# Fitting an antibody to a bacterial ribosome-associated protein

This site on a bacterial ribosome-associated protein poses a problem of mixed chemistry. Lysine, arginine, glutamate and several amides lie among leucines and a tyrosine, so a binder has to cover nonpolar surface while compensating polar groups for the water they lose.

Target sequence: MEKIIELKDEFIRLDQALKRGDLVQSGGHAKLLIQEGQVLVNGEVEYRRGKKLLAGDRISLNGQELLIK

The binder is an antibody Fv, which starts as: VH: EVQLVQSGAEVKKPGASVKVSCKASGYSFTISAIHWVRQAPGQGLEWIGGINVGYGITKYRQKFQGRVTMTADTSTSTVYMELSSLRSEDTAVYYCARYTFELLPPGGYTMNMVWGQGTLVTVSS VL: DVQVTQSPSSLSASVGDRVTITCRSSQSLEDEDGDIDLSWYLHKPGKAPQLLIYEASNRTSGVPDRFSGSGSGTDFTLTISSLQPEDFATYYCMQYLQGKMTFGQGTKVEIK

Backbone model:
Amino acid sequence: MEKIIELKDEFIRLDQALKRGDLVQSGGHAKLLIQEGQVLVNGEVEYRRGKKLLAGDRISLNGQELLIK
Amino acid sequence: EVQLVQSGAEVKKPGASVKVSCKASGYSFTISAIHWVRQAPGQGLEWIGGINVGYGITKYRQKFQGRVTMTADTSTSTVYMELSSLRSEDTAVYYCARYTFELLPPGGYTMNMVWGQGTLVTVSS
Amino acid sequence: DVQVTQSPSSLSASVGDRVTITCRSSQSLEDEDGDIDLSWYLHKPGKAPQLLIYEASNRTSGVPDRFSGSGSGTDFTLTISSLQPEDFATYYCMQYLQGKMTFGQGTKVEIK
């Protein structure tokens, strides 16, 4: 299932996008999953919780997807 | 209620391979990575590697690169660690482990770690 | 290629003593967001390791208040304020970064 995350500013951080998309329980949970390589950005593993996401970016975690708009 | 249950003890000769299983129960298998850590007699804890179960992405400690393979079977909620070209130095207890995460209302959280019971692998002639 | 080194490698102590164990890393463990990726584990013979402290200073569920962690940058400390009989064990610091774990060599706390 794909969820849409609408940008409020020029970008959103990866950890915040995961939280806003309800894919994680908190920022700390996001940090853990990102550190473990569980999160893909545009098909590639991302290890930076502060990765800046722009419109068009796709995030995957455990078969769930976010699209940034 | 989250448990990791490992396969039983193994005795192997030098040059053989061993494959240890780690079955998850009582929780979602795919939420976090499974790590393998061993302790040889008289030695400290040593990380071998880990596997991202959802995508099958692995990371190995450099000294094991080329000798270790980790795989996951989502249909059985089981991770496997295979170590080849065994040497006497590989005699150890092998543990699988994963992080858990729990919300603590109001607004807090805690992290913990669930460990398998350990699997003794003995490498001897 | 982060390395973590503990001191001392062993110590003898009595029940009631204050015990301090240090962990030093070869590089700063603070990331660009200020997060510190260091944890402390307790390990007793015949049992699986047990997480005590995550993110340098946070006790996990069920860990008594006598255990505290502190530090930043490259220098970290685990303190046991009043040693209890169940605390005689080997303690490890561990750095977790980009899916990789690096354990210190361990500190054995023995009864005097």
């Amino acid at each position: 299932m794909e969820k849409i995350i609408e940008l409020k500013d020029e970008f959103i951080r990866l950890d915040q996008a995961l939280k806003r998309g309800d894919l994680v329980q908190s920022g700390g949970h996001a940090k853990l999953l990102i550190q473990e390589g569980q999160v893909l950005v545009n098909g590639e593993v991302e290890y930076r919780r502060g990765k800046k996401l722009l419109a068009g970016d796709r995030i995957s975690l455990n078969g769930q997807e976010l699209l940034i708009k | 209620e989250v448990q990791l249950v490992q396969s039983g003890a193994e005795v192997k000769k030098p040059g053989a391979s061993v494959k240890v299983s780690c079955k998850a129960s009582g929780y979602s298998f795919t939420i976090s990575a499974i790590h393998w850590v061993r302790q040889a007699p008289g030695q400290g804890l040593e990380w071998i590697g880990g596997i991202n179960v959802g995508y099958g992405i692995t990371k190995y400690r450099q000294k094991f690169q080329g000798r270790v393979t980790m795989t996951a079977d989502t249909s059985t909620s089981t991770v496997y660690m295979e170590l080849s070209s065994l040497r006497s130095e590989d005699t150890a207890v092998y543990y699988c482990a994963r992080y858990t995460f729990e919300l603590l209302p109001p607004g807090g959280y805690t992290m913990n770690m669930v460990w398998g019971q350990g699997t003794l692998v003995t490498v001897s002639s | 290629d982060v390395q973590v080194t503990q001191s001392p490698s062993s110590l003898s102590a009595s029940v009631g003593d204050r015990v301090t164990i240090t962990c030093r890393s070869s590089q700063s463990l603070e990331d660009e967001d200020g997060d510190i990726d260091l944890s402390w584990y307790l390990h007793k013979p015949g049992k699986a390791p047990q997480l005590l402290i995550y993110e340098a200073s946070n006790r996990t569920s069920g860990v008594p208040d006598r255990f505290s962690g502190s530090g930043s940058g490259t220098d970290f400390t685990l303190t046991i304020s009043s040693l209890q009989p169940e605390d005689f064990a080997t303690y490890y610091c561990m750095q977790y970064l980009q899916g990789k774990m690096t354990f210190g060599q361990g500190t054995k706390v023995e009864i005097k």

Binder residues are marked VH or VL, and numbering runs sequentially along each chain instead of following an antibody scheme. All structures and outcomes here are computed predictions, plausible but untested by experiment.

## The heavy-chain loops and VL CDR-L3

Round 1. What happens when VH Y55F in CDR-H2 is combined with VL L97D and Q98I in CDR-L3?

Result: Computed binding stays about the same, and the starting design is kept. VH F55 lies against target Q38 and L40 as the tyrosine does, VL I98 takes over the contact with target Y47, and VL position 97 has no lasting partner in either form. Elsewhere, VL D35 gains a salt bridge to target K31, with no net benefit.

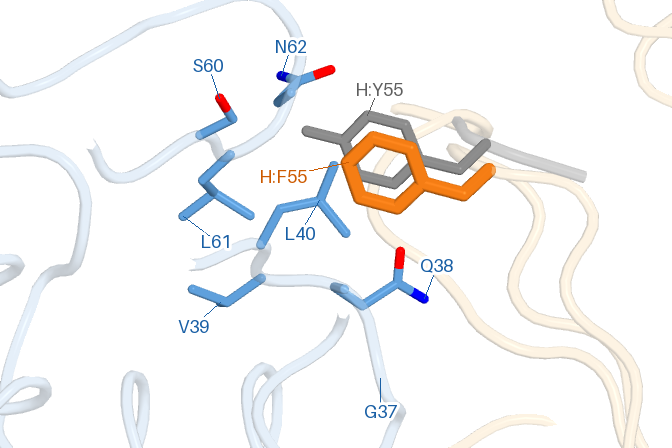
VH Y55F near target Q38, L40 and S60, with the old side chain gray, the new one orange and target residues blue. These views use one predicted model apiece and draw its polar contacts as dashes; the description keeps to bonds found in a majority of the models.

Round 2. How does VH F101L, in CDR-H3, affect the design?

Result: The variant performs much like the start in silico and is set aside. Leucine covers target G28 and H29 just as phenylalanine does, suggesting that this patch of helix accepts a hydrophobic side chain with or without a ring.

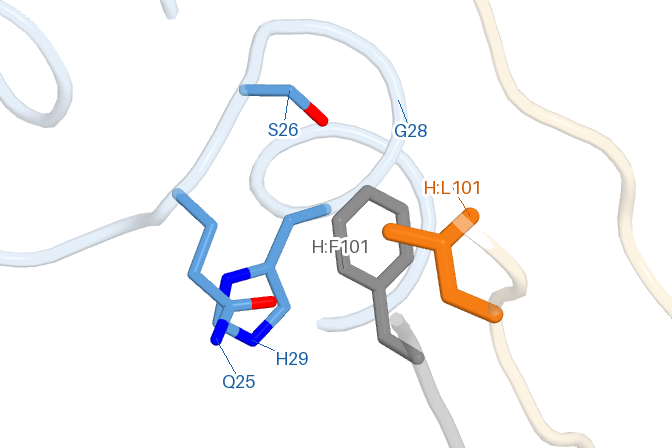
VH F101L beside target Q25, G28 and H29.

Round 3. What follows from VH I31D, which puts an acid into CDR-H1?

Result: The variant is predicted to bind more tightly and becomes the best design so far. Both side chains only graze target L33, Q38 and N62, so the contacts do not explain the gain. A polar residue may simply suit this loosely engaged position better than a greasy one.

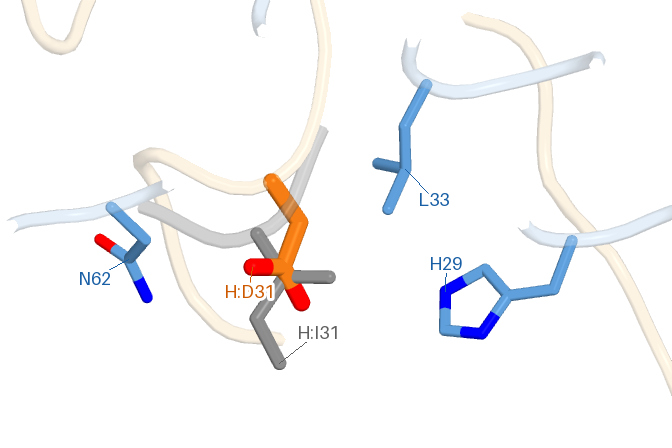
VH I31D with target H29, L33 and N62.

Round 4. What does VH G54Y, a large ring in place of glycine, do in CDR-H2?

Result: The modelled interface improves, and the mutation is carried forward. Glycine hardly reaches target Q38, whereas tyrosine rests against the target loop at N62 and G63. Neighbouring VH Y55 also gains contact with target N62 and hydrogen bonds to target S60 and the G63 backbone. The benefit probably comes from extending the interface over this loop.

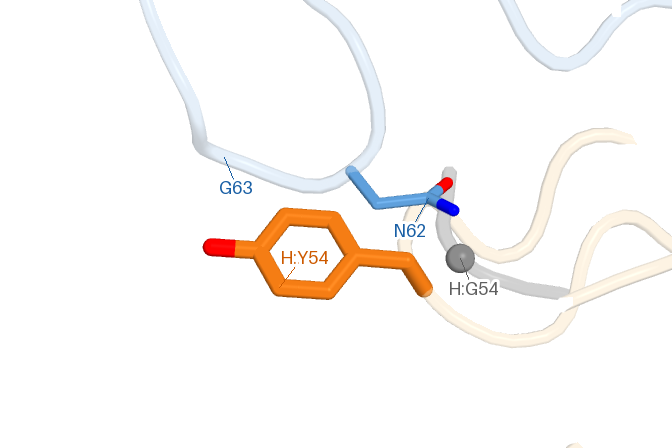
VH G54Y next to target N62 and G63.

## The light chain at the target helix

Round 5. How does the design respond when VL D37S removes a charge from CDR-L1?

Result: Computed binding goes up, making this the best design so far. The aspartate forms a salt bridge with target K31 and a hydrogen bond to Q35, while serine holds no stable contact in this model. However, VL D35 trades its packing against target K31 for a salt bridge, and VL D33 gains a hydrogen bond to the target G50 backbone. VH Y55 and F101 lose their contacts with target S60 and Q25, respectively.

One reading is that the acids around target K31 are crowded. With VL D35 and E55 available to pair with it, another carboxylate may cost more in repulsion and lost hydration than it returns.

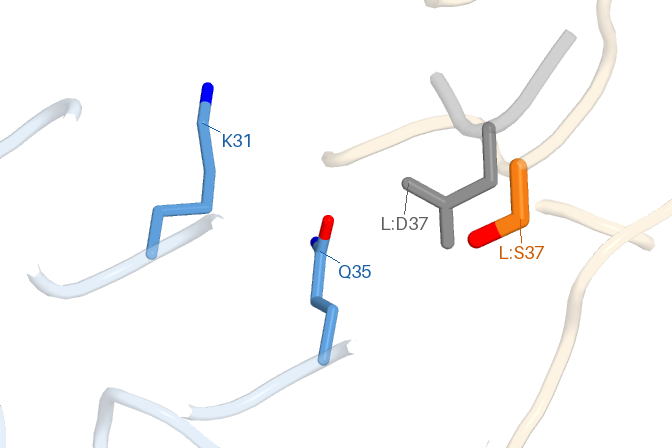
VL D37S alongside target K31 and Q35.

Round 6. What is the effect of VL Y96F, which removes a hydroxyl from CDR-L3?

Result: Predicted binding is essentially unchanged, so tyrosine stays. In the best design so far it only brushes target Q35, while phenylalanine sits against both Q35 and E36. Among other shifts, the VH A33 backbone gains a hydrogen bond to target E36 and VL D33 loses its bond to target G50, so gains and losses may cancel.

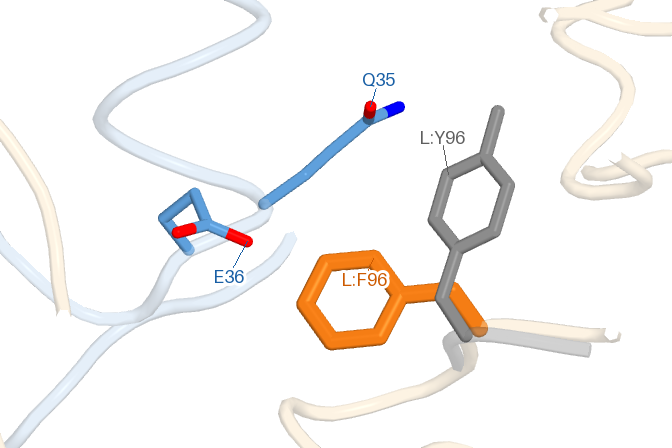
VL Y96F beside target Q35 and E36.

## Around the target helix and its neighbouring loops

Round 7. What comes of VH T30N in CDR-H1?

Result: The modelled interface is about as good as before, and the mutation is dropped. The threonine's backbone hydrogen bond to target N62 gives way to a glancing contact, while VH N52 and F101 settle against target Q38 and Q25, respectively. That hydrogen bond appears dispensable.

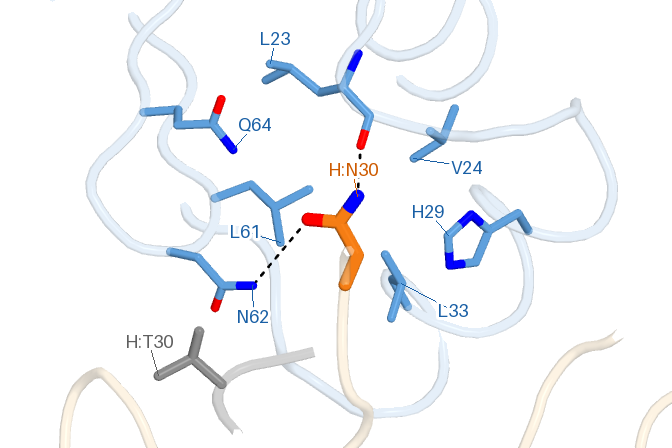
VH T30N near target L61, N62 and Q64, with the old binder laid onto the new pose.

Round 8. How does VH N52V, a nonpolar replacement in CDR-H2, fare?

Result: It roughly ties with the best design so far in silico and is not kept. Asparagine hydrogen-bonds to the target G37 backbone, whereas valine, with no polar side-chain group, leans on target Q38. Nearby hydrogen bonds rearrange, with VH D31 replacing T30 as a partner of target N62 and VH H35 letting go of target E36.

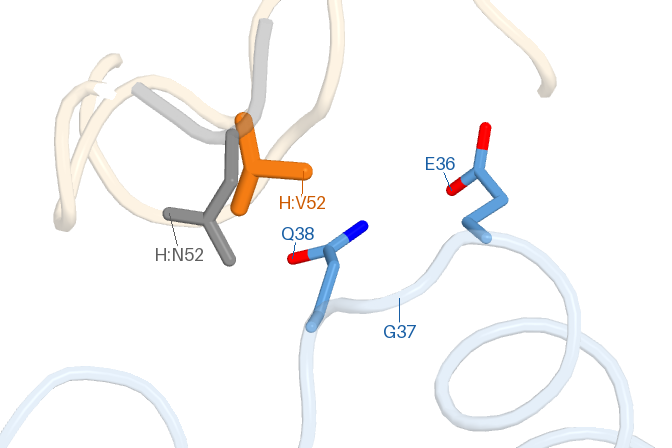
VH N52V with target E36, G37 and Q38.

Round 9. What if VH D31S exchanges the CDR-H1 acid for a neutral polar residue?

Result: Computed binding holds steady, and aspartate remains. Serine keeps only a faint contact with target L33. Since it does about as well as aspartate, the gain in round 3 more likely reflects replacing isoleucine with something small and polar than adding negative charge.

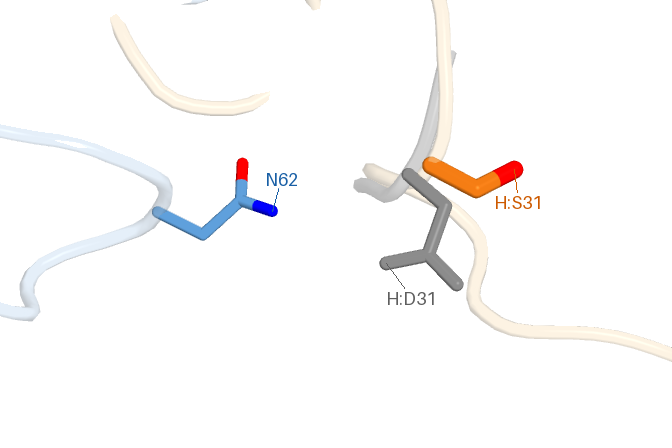
VH D31S near target N62.

Round 10. What do VH N52V, VH M111I in CDR-H3 and VL Y96F do together?

Result: The combination is predicted to boost binding, and all three mutations are carried forward. VH V52 again exchanges the bond to target G37 for contact with Q38. VH I111 meets target L32, as methionine does. VL F96 lies against target Q35 and E36, and its backbone hydrogen-bonds to Q35. Contacts also form between VH A33 and target E36, VH Y55 and target S60, and VH F101 and target Q25, while VH T30 loses its bond to target N62.

VH N52V and VL Y96F are each neutral alone, and VH M111I is not tested separately. The gain could come from isoleucine's less flexible shape or from the mutations working together.

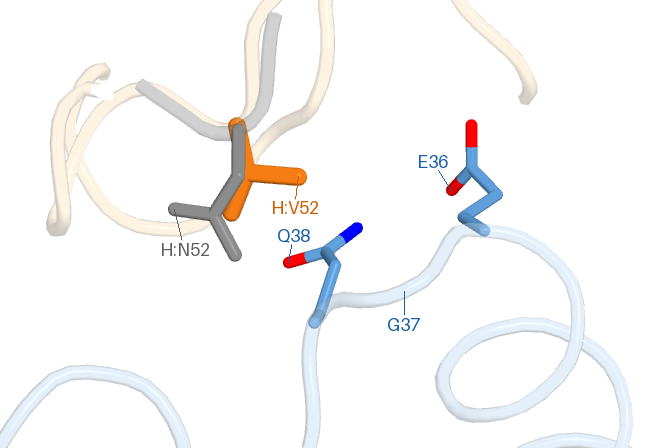
VH N52V, one of the combined mutations, beside target E36, G37 and Q38.

## The edges of the interface

Round 11. What happens when VL E32A trims an acid from CDR-L1?

Result: Predicted affinity hardly moves, so glutamate is retained. Either residue only skims target R48. With alanine present, VL D33 forms a salt bridge to that arginine, suggesting that a neighbouring acid can serve this basic loop.

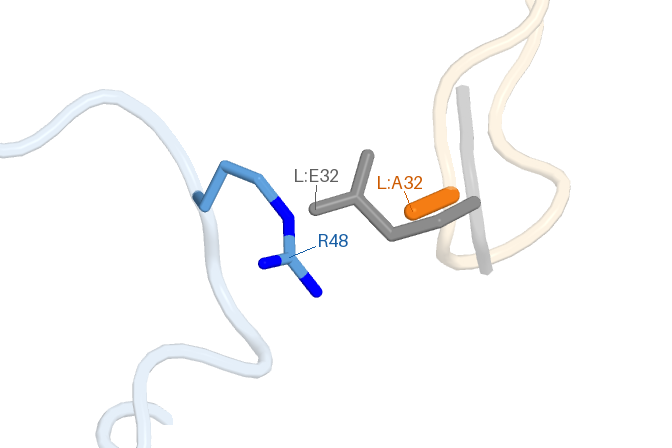
VL E32A near target R48.

Round 12. How does VL Q98E, which adds charge to CDR-L3, compare?

Result: The two designs are about level in silico, and glutamine stays. Both side chains rest on target Y47, so this contact seems to depend little on charge.

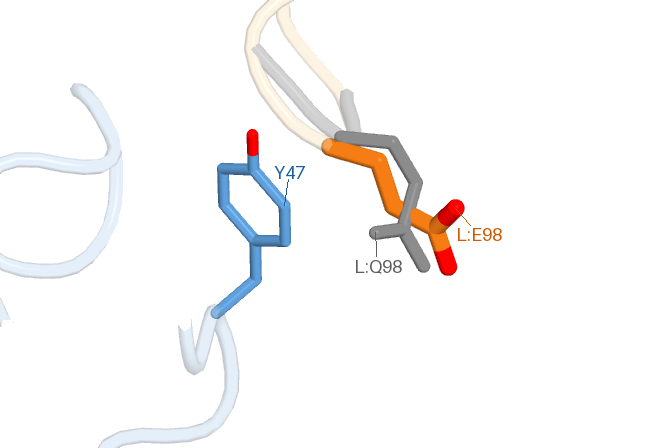
VL Q98E next to target Y47.

Round 13. What does VH Y54Q, an amide in place of the CDR-H2 ring, change?

Result: Modelled binding is much the same, and tyrosine is kept. Glutamine still covers target N62 and G63, while VH Y55 shifts its hydrogen bond from target S60 to the L61 backbone. Read with round 4, this suggests that reaching the loop matters more than aromaticity.

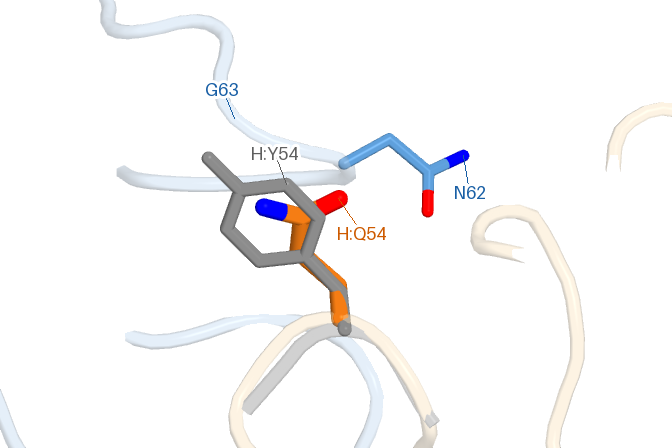
VH Y54Q with target N62 and G63.

Round 14. What follows when VL A56I adds bulk to CDR-L2?

Result: No appreciable change in binding is predicted, so alanine remains. Neither residue engages the target consistently. Contacts shuffle elsewhere, including a salt bridge gained between VL E32 and target R48 and another lost between VL D33 and target R13.

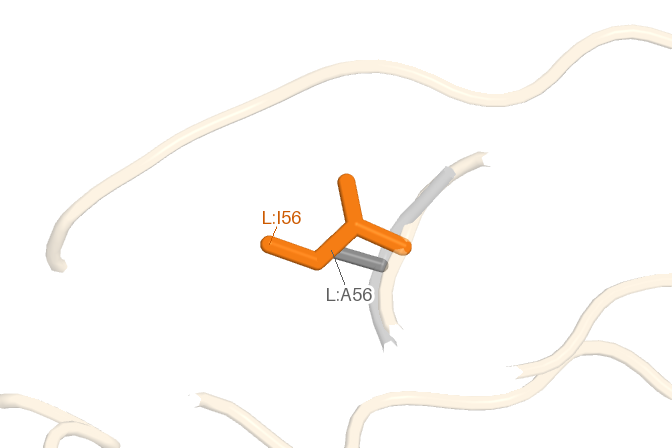
VL A56I, with no target residue close enough to be drawn.

Round 15. How does VH A33V in CDR-H1 fare together with VH T100L and P106S in CDR-H3?

Result: Computed binding is about equal, and the set is not adopted. VH V33 extends alanine's contact with target E36 to Q38, but VH H35 loses its hydrogen bond to E36 and VH I57 leaves target V45. VH L100 lacks threonine's slight contact with target L32, and VH position 106 has no regular partner either way. The individual effects cannot be separated.

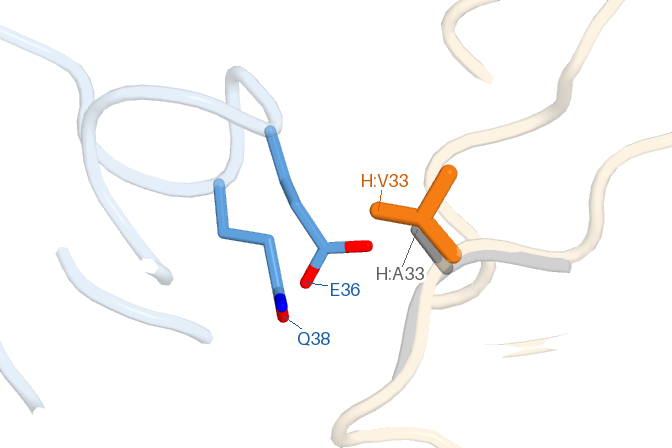
VH A33V beside target E36 and Q38.

## The whole interface

The best design overall comes from round 10 and far outperforms the start in silico. It carries VH I31D, N52V, G54Y and M111I, with VL D37S and Y96F.

Final design: VH: EVQLVQSGAEVKKPGASVKVSCKASGYSFTDSAIHWVRQAPGQGLEWIGGIVVYYGITKYRQKFQGRVTMTADTSTSTVYMELSSLRSEDTAVYYCARYTFELLPPGGYTINMVWGQGTLVTVSS VL: DVQVTQSPSSLSASVGDRVTITCRSSQSLEDEDGDISLSWYLHKPGKAPQLLIYEASNRTSGVPDRFSGSGSGTDFTLTISSLQPEDFATYYCMQFLQGKMTFGQGTKVEIK

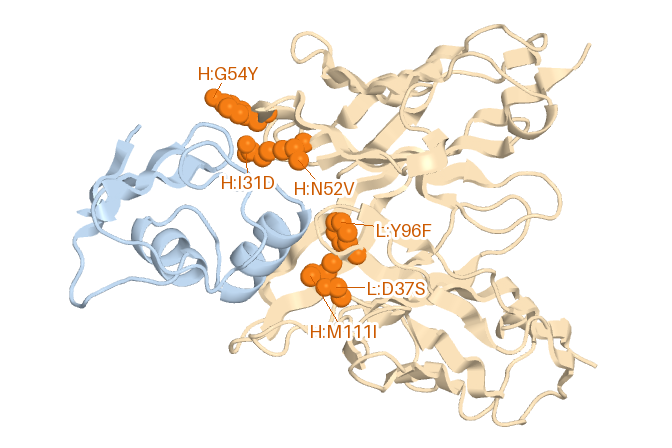
The final complex, with the target pale blue, the binder pale orange and side chains that differ from the start as orange spheres.

The predictions favor hydrophobic cover for the target helix. VH Y99, F101 and I111 gather around target L32, and VH F101 and Y109 cover target G28, with leucine also acceptable at VH 101. Further along, VL F96 lies over target Q35 and E36, VH H35 hydrogen-bonds to E36, and VH V52 meets target Q38. The support for VH V52, VH I111 and VL F96 is as a set.

The target's basic residues are best matched by selectively placed acids: VL D33 for target R13, VL D35 for target K31 and R49, and VL E55 for target K31. A small neutral residue is favored at VL 37, where serine hydrogen-bonds to target Q35 in the final model. At the edges, the models prefer a small polar residue at VH 31 and a side chain at VH 54 long enough to reach target N62 and G63, beside the ring of VH Y55 on target L40. VL 98 tolerates varied chemistry against target Y47.

The choices to avoid, by these predictions, are isoleucine at VH 31, glycine at VH 54 and an extra acid at VL 37, even though that acid can form a salt bridge.